The target is a DUF721 domain-containing protein from Flavobacteriia.

Target sequence: MSRRPQLQSLQDALSTLTDRFKDKPAYQLALVKNAWQATLGEAATQKVHKFSMHEGVLHVHLQSDSLRHELSLQRSRLLVALNEALEGAVVLEELALH

Starting minibinder sequence: SNLANVDVRVTQRREPDGVIQTLTIDVDGQEPRVTYLAPPSGAITEADAAILRKVLADPDEASQEDIQAFINVLKKNERLVRESLERAQ

Folding the sequences together gives this model.
Amino acid sequence: MSRRPQLQSLQDALSTLTDRFKDKPAYQLALVKNAWQATLGEAATQKVHKFSMHEGVLHVHLQSDSLRHELSLQRSRLLVALNEALEGAVVLEELALH
Amino acid sequence: SNLANVDVRVTQRREPDGVIQTLTIDVDGQEPRVTYLAPPSGAITEADAAILRKVLADPDEASQEDIQAFINVLKKNERLVRESLERAQ
């Protein structure tokens, strides 16, 4: 019998291992940073001093007062968009802009 | 978490249709493998493998930057596999 290669993603092959740390804060925060960049773009991401999460609240510390003000006017829309980008991997209850 | 004995090996085999890359991940005696036809867009590198090895061996001690890099390698691999499947069709 000849050998045949099998196509399998790294995600599928590692699913058991990644499941064990999917609830860790560092892992969830990395997913949230990726969702932020996918939603708002690299320029907005570069203006973030710090991301942190606590009890379902995403805290975003912005380096731009004007960006903070603009996003505050659209906080509900932004929260929805971030949760859509996360596709259930993390569920954000609230967005705090600082 | 418990430290795992992790080895990540990347091998390549040239075929008439391109390069087949095999990524072998040995974690405590389990040996999941990821094999795909590497598209022109790229492949998993030895640097990517080092990131996987570092984080899988000790996820609790990995820095935020290491975890971010690890997730980026997973996403890169998912894209490469998807592109490989599309070319096979």

All structures and binding outcomes described here come from prediction, not measurement.

The first design changes binder phenylalanine 70 to glutamine in helix 2, where the ring rests against target Thr18 and Phe21. It is predicted to be far looser than the start, which remains the working design. No reliable pose emerges, but a polar amide is probably a poor partner for the nonpolar ring of target Phe21.

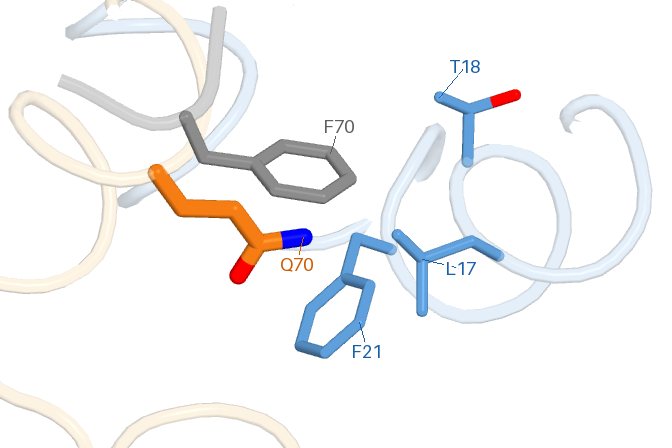
Phenylalanine 70 to glutamine, with the old side chain gray, the new one orange, and target Leu17, Thr18 and Phe21 blue. These views use one predicted model apiece and draw its polar contacts as dashes; the discussion ignores those that don't recur across predictions.

The next design pairs isoleucine 25 to glycine with glutamine 64 to leucine. Binder Ile25, in strand 2, contacts target Leu10 and Leu14, while Gln64, in helix 2, meets target Ala26 and Leu29 and hydrogen-bonds to the Ala26 backbone. Together the edits lower predicted affinity and are dropped. The pose is uncertain and neither edit is isolated, although glycine may both remove hydrophobic packing and loosen the strand.

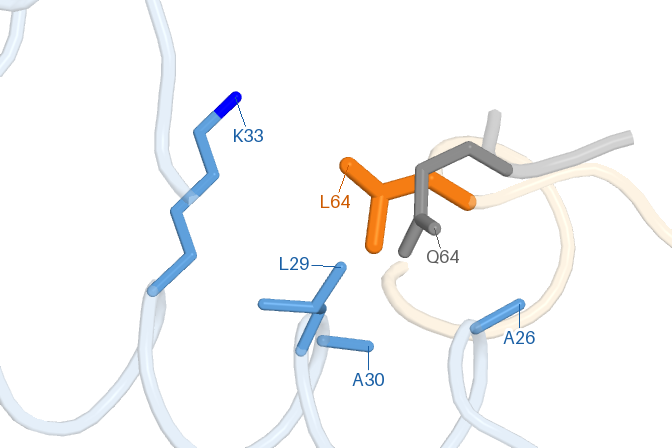
Glutamine 64 to leucine, with target Ala26, Leu29, Ala30 and Lys33.

Asparagine 2 to tryptophan alters a binder loop residue with no stable target contact. The modelled binder is likely on par with the working design and, like every design that only ties, is set aside. The indole reaches target Leu17, Arg20 and Phe21, but contacts from a presumably mobile chain end may be worth little.

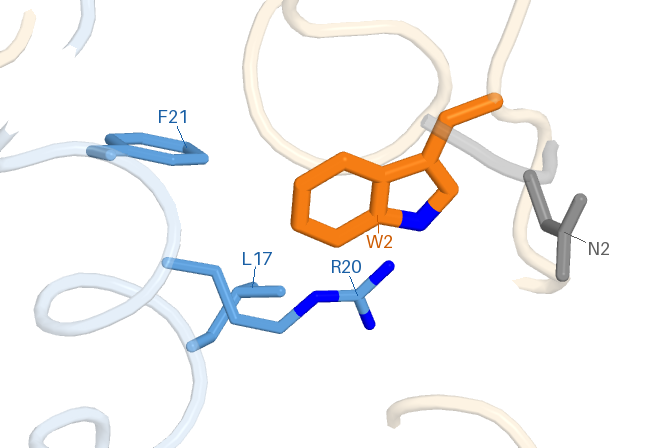
Asparagine 2 to tryptophan, with target Leu17, Arg20 and Phe21.

Isoleucine 67 to tyrosine replaces a helix 2 side chain that lies against target Ala26 and Tyr27. Bearing this edit, the binder is predicted to bind more strongly and becomes the working design. Binder Tyr67 keeps both partners and adds target Phe21, although binder Gln64 loses its hydrogen bond to the target backbone. The larger ring probably helps by spanning the two target aromatics.

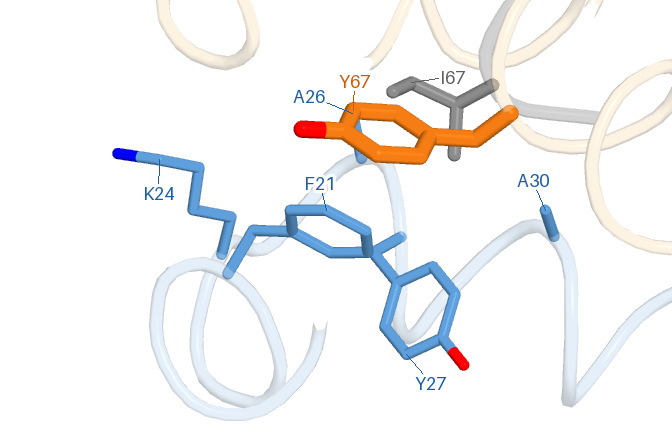
Isoleucine 67 to tyrosine, with target Phe21, Ala26 and Tyr27.

Valine 34 to leucine comes with glutamate 78 to arginine. Binder Val34, in strand 3, contacts target Leu10, and Glu78, in helix 2, grazes target Gln11. The computed verdict is neutral. The leucine meets target Leu14 instead and the arginine hydrogen-bonds to Gln11. Trading one hydrophobic partner for another, and adding a bond that competes with water, may yield little.

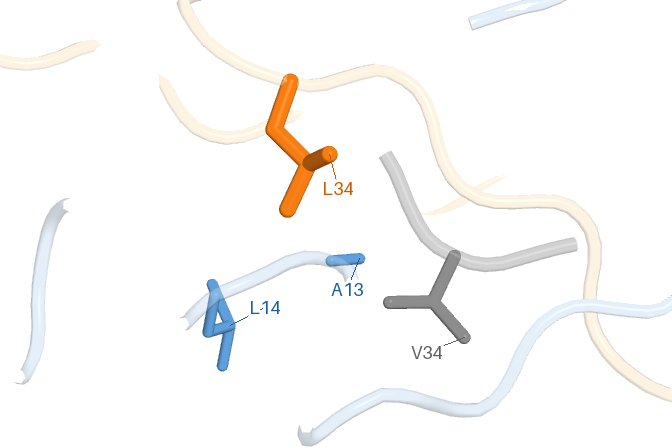
Valine 34 to leucine near target Ala13 and Leu14, with the old binder overlaid on the new pose.

Arginine 33 to lysine affects a strand 3 residue in marginal contact with target Gln8. For this edit, predicted binding stays where it was. The lysine preserves the charge and finds no lasting partner, suggesting a peripheral position. Elsewhere, binder Lys75 comes against target Asn34.

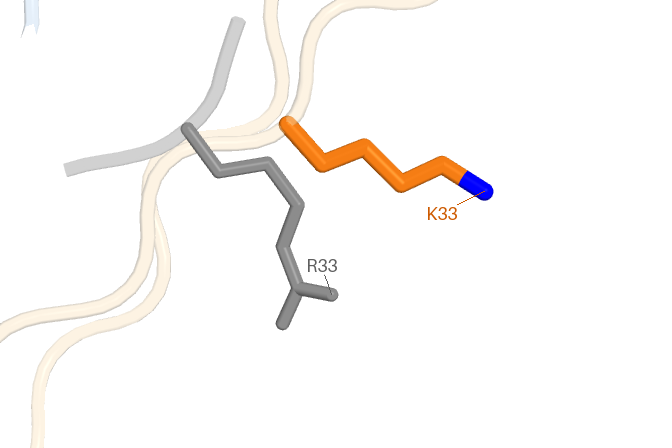
Arginine 33 to lysine, with the old binder overlaid on the new pose and no target residue near enough to draw.

Tyrosine 36 to phenylalanine removes a hydroxyl from a strand 3 residue that has no steady partner on the target. In the prediction, the result is probably indistinguishable from the working design. The ring now rests on target Pro5, apparently too minor a contact to matter.

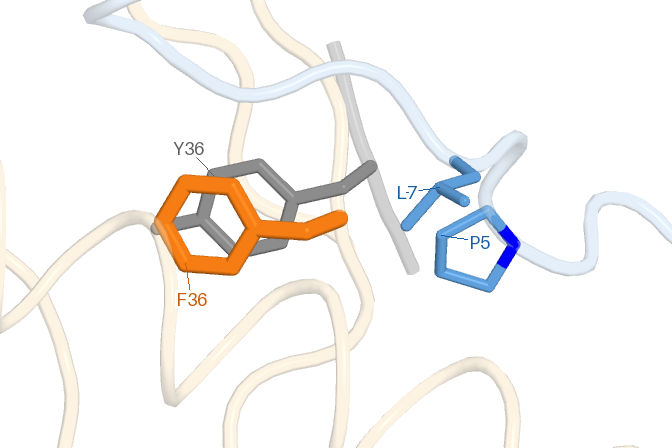
Tyrosine 36 to phenylalanine, with target Pro5 and Leu7.

Isoleucine 20 to methionine, in strand 2, changes another residue without a persistent target contact. The edit leaves predicted affinity unchanged. Methionine also fails to engage the target, so its extra reach seems to go unused, though binder Leu56 gains contact with target Phe21.

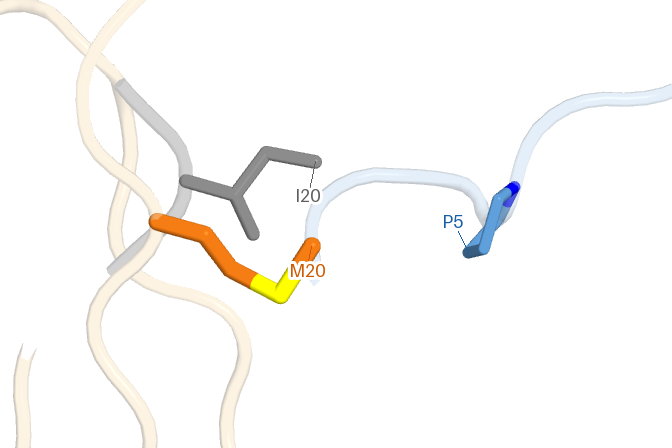
Isoleucine 20 to methionine, with target Pro5.

Leucine 85 to phenylalanine enlarges a helix 2 residue that only brushes target Leu7. The binder is expected to be on par with the working design. The ring packs more fully against Leu7, and binder Leu74 meets target Gln11. These contacts do not explain the lack of gain.

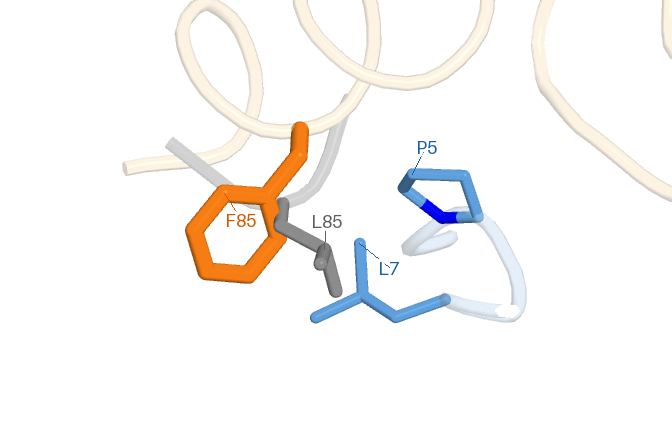
Leucine 85 to phenylalanine, with target Pro5 and Leu7.

Aspartate 60 to glutamine neutralizes a binder loop residue that forms a salt bridge with target Lys24. With this edit, the binder is predicted to bind with unchanged strength. The glutamine only skims Lys24, while binder Tyr67, Ile71 and Leu74 pick up target Lys24, Asn34 and Gln11, respectively. The bridge may contribute little, or the new packing may offset its loss.

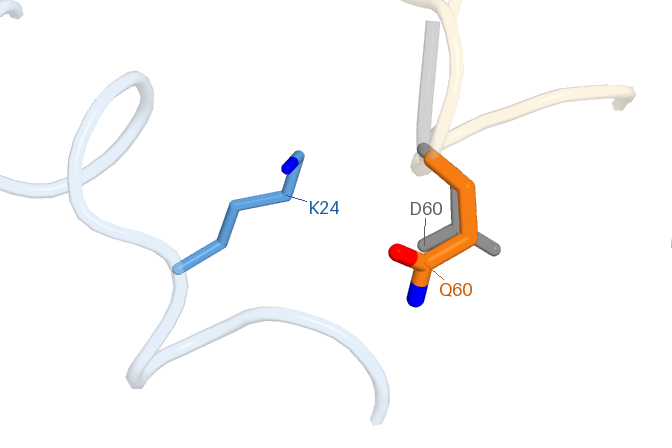
Aspartate 60 to glutamine, with target Lys24.

Proline 32 to isoleucine changes a strand 3 residue that sits against target Ala13. The computed verdict is a gain, and the edit joins the working design. The pose shifts, the isoleucine covers both target Ala13 and Leu17, and binder Glu78 hydrogen-bonds to target Gln11. A branched hydrophobic residue suits a strand and probably fits this nonpolar helix face better, though the shift may also contribute.

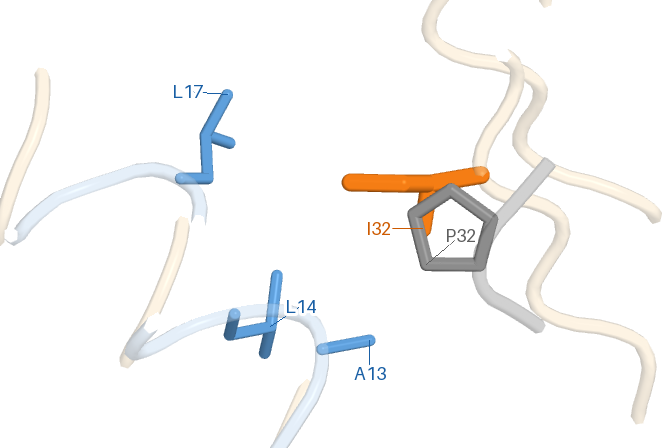
Proline 32 to isoleucine, with target Ala13, Leu14 and Leu17.

Glutamine 64 to valine replaces a helix 2 residue that now contacts target Leu29 and Ala30. Here predicted binding gets better, and the edit is carried forward. The valine nestles among target Ala26, Leu29, Ala30 and Lys33, and binder Glu65 gains a salt bridge to that lysine. A compact hydrophobic group likely matches this largely aliphatic patch better than an amide.

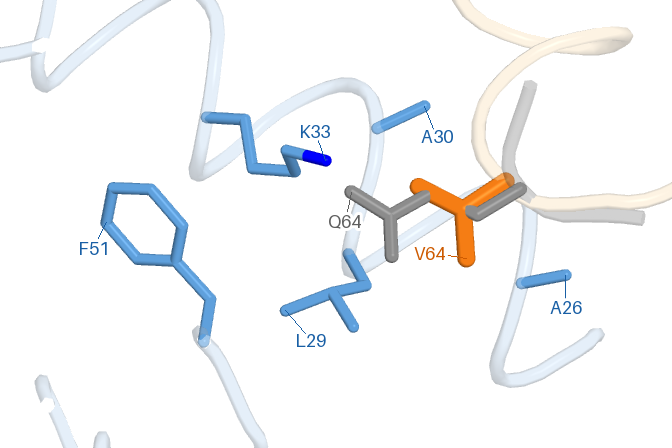
Glutamine 64 to valine, with target Ala26, Leu29, Ala30 and Lys33.

Glutamate 78 to arginine recurs alone, with the glutamate now touching and hydrogen-bonding to target Gln11. The modelled binder is probably indistinguishable from the working design. Arginine keeps the packing without the hydrogen bond, and the bridge from binder Glu65 to target Lys33 disappears, suggesting that neither polar link is essential.

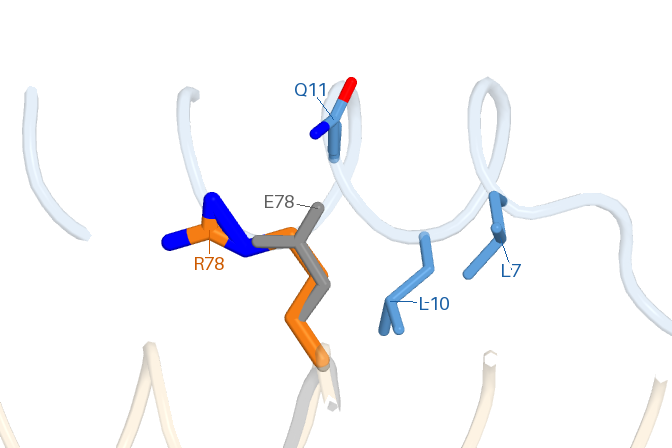
Glutamate 78 to arginine, with target Leu7, Leu10 and Gln11.

Alanine 88 to valine lies in the binder's C-terminal loop, where the alanine has no consistent target contact. The edit keeps computed affinity unchanged. Valine likewise finds no partner, which probably explains the tie.

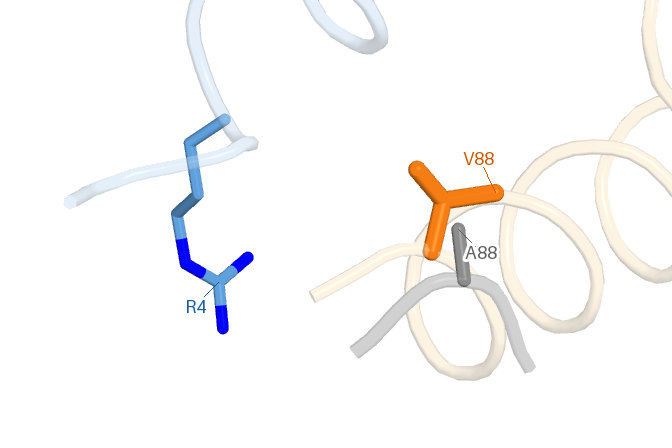
Alanine 88 to valine, with target Arg4.

Leucine 56 to lysine is combined with phenylalanine 70 to leucine. Binder Leu56, in helix 1, lightly touches target Leu17 and Phe21, and binder Phe70 leans on that same Phe21. The binder is predicted to be far looser than the working design, and both edits are discarded. The new leucine retains Phe21, but the lysine holds no target contact. Binder Ile32, Pro59 and Glu78 lose interactions with target Leu17, Lys24 and Gln11, respectively, while binder Leu3 and Val27 reach target Arg20 and Thr16. A charge beside the hydrophobic cluster, the loss of the ring, or both could be responsible.

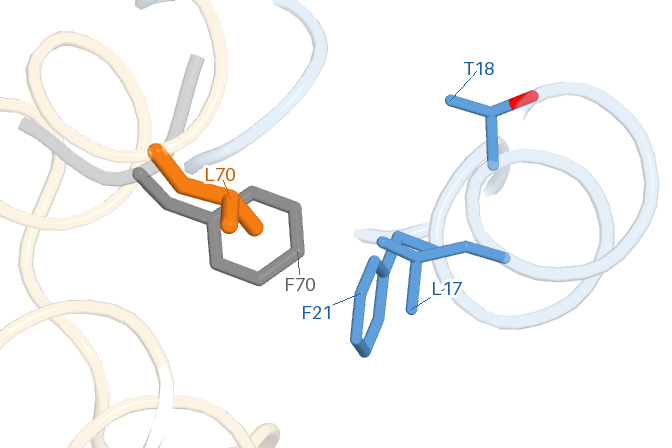
Phenylalanine 70 to leucine, with target Leu17, Thr18 and Phe21.

Alanine 4 to glutamine accompanies phenylalanine 70 to methionine. The loop alanine grazes target Arg20, and the phenylalanine contacts target Phe21. Bearing both edits, the binder is expected to bind about as strongly as before. The glutamine has no stable partner, the methionine touches target Phe21 and Tyr27, and binder Val55 and Pro59 lose contact with Phe21. A long, flexible nonpolar chain can apparently stand in for the ring.

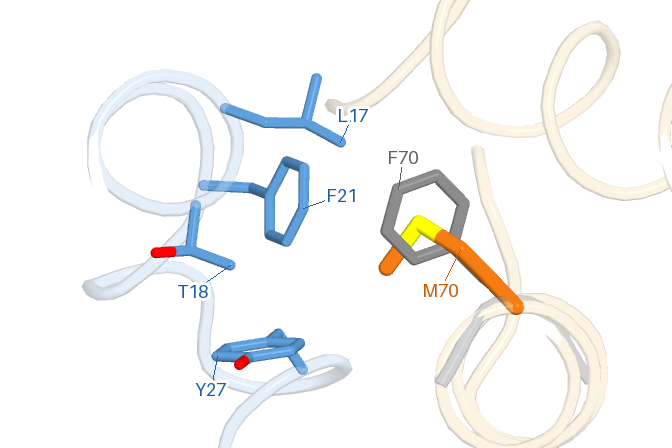
Phenylalanine 70 to methionine, with target Leu17, Thr18, Phe21 and Tyr27.

Arginine 13 to lysine is paired with glutamate 65 to lysine. Binder Arg13, in strand 1, has no regular target contact, whereas Glu65, in helix 2, bridges to target Lys33. The predicted verdict is neutral. Neither new lysine engages the target, and tolerance of the charge reversal suggests that the bridge adds little.

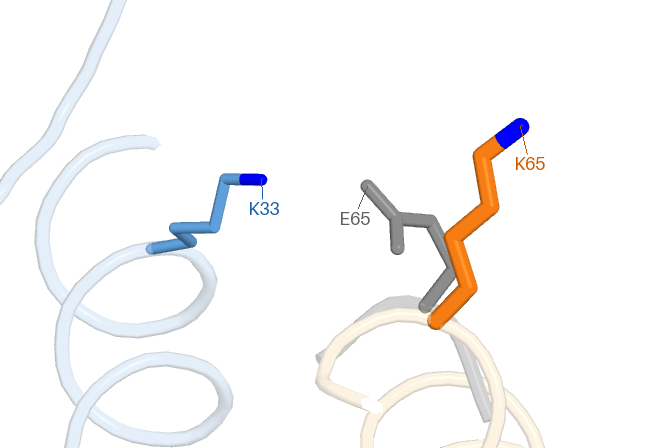
Glutamate 65 to lysine, with target Lys33.

Tyrosine 67 to phenylalanine and asparagine 77 to isoleucine both fall in helix 2. The tyrosine lies against target Phe21, Ala26 and Tyr27, and the asparagine just reaches target Leu10 and Leu14. With this pair, predicted binding gets better, and both edits are kept. Each position retains its partners, while the backbone of binder Leu85 gains a hydrogen bond to target Arg4. Removing polar groups beside nonpolar surfaces may ease burial, but the contacts explain little and neither edit can be credited alone.

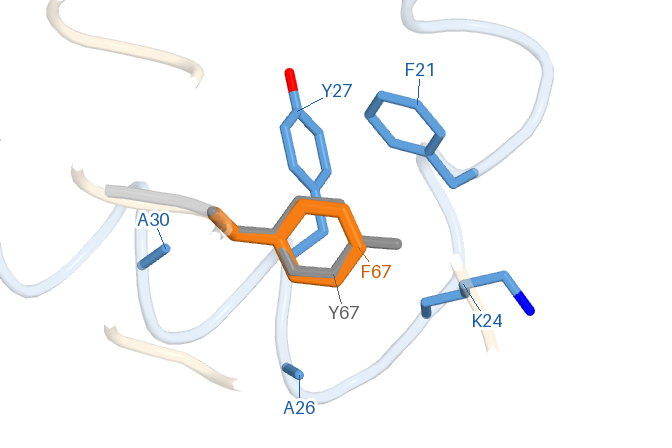
Tyrosine 67 to phenylalanine, with target Phe21, Ala26 and Tyr27.

This design is the best overall and is predicted to bind far better than the start, from which it differs by carrying Ile32, Val64, Phe67 and Ile77.

Final sequence: SNLANVDVRVTQRREPDGVIQTLTIDVDGQEIRVTYLAPPSGAITEADAAILRKVLADPDEASVEDFQAFINVLKKIERLVRESLERAQ

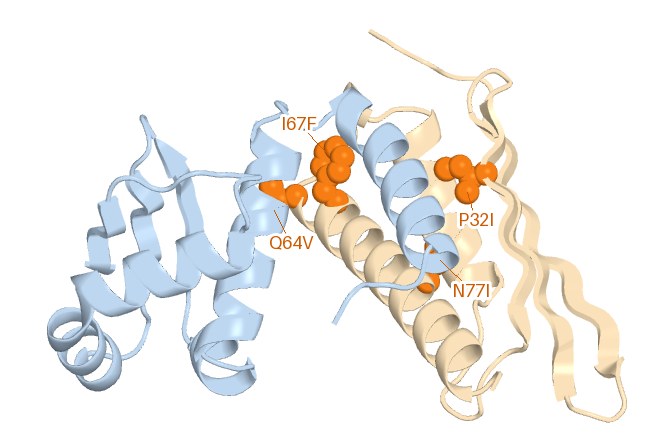
The final complex, with the target pale blue, the binder pale orange, and side chains that differ from the start as orange spheres.

The predictions favor a binder that covers the target's helical surface, from Leu10 through Leu17 and Phe21 to Tyr27 and Ala30, with nonpolar side chains. On the binder, this means an aromatic ring at 67, phenylalanine or possibly methionine at 70, a compact hydrophobic residue such as valine at 64, and a branched one such as isoleucine at 32. Isoleucine at 77 is favored together with phenylalanine at 67. Binder Ile25 and Leu56 are best left hydrophobic, though that evidence comes from paired edits. Binder Gln68 and Ile71 also sit in the modelled interface but are untested.

The predictions disfavor a polar residue such as glutamine at binder position 70 and, less certainly, glycine at 25, leucine at 64 or 70, and lysine at 56. The salt bridges to target Lys24 and Lys33 appear individually dispensable, and larger side chains near the binder's termini bring no predicted gain.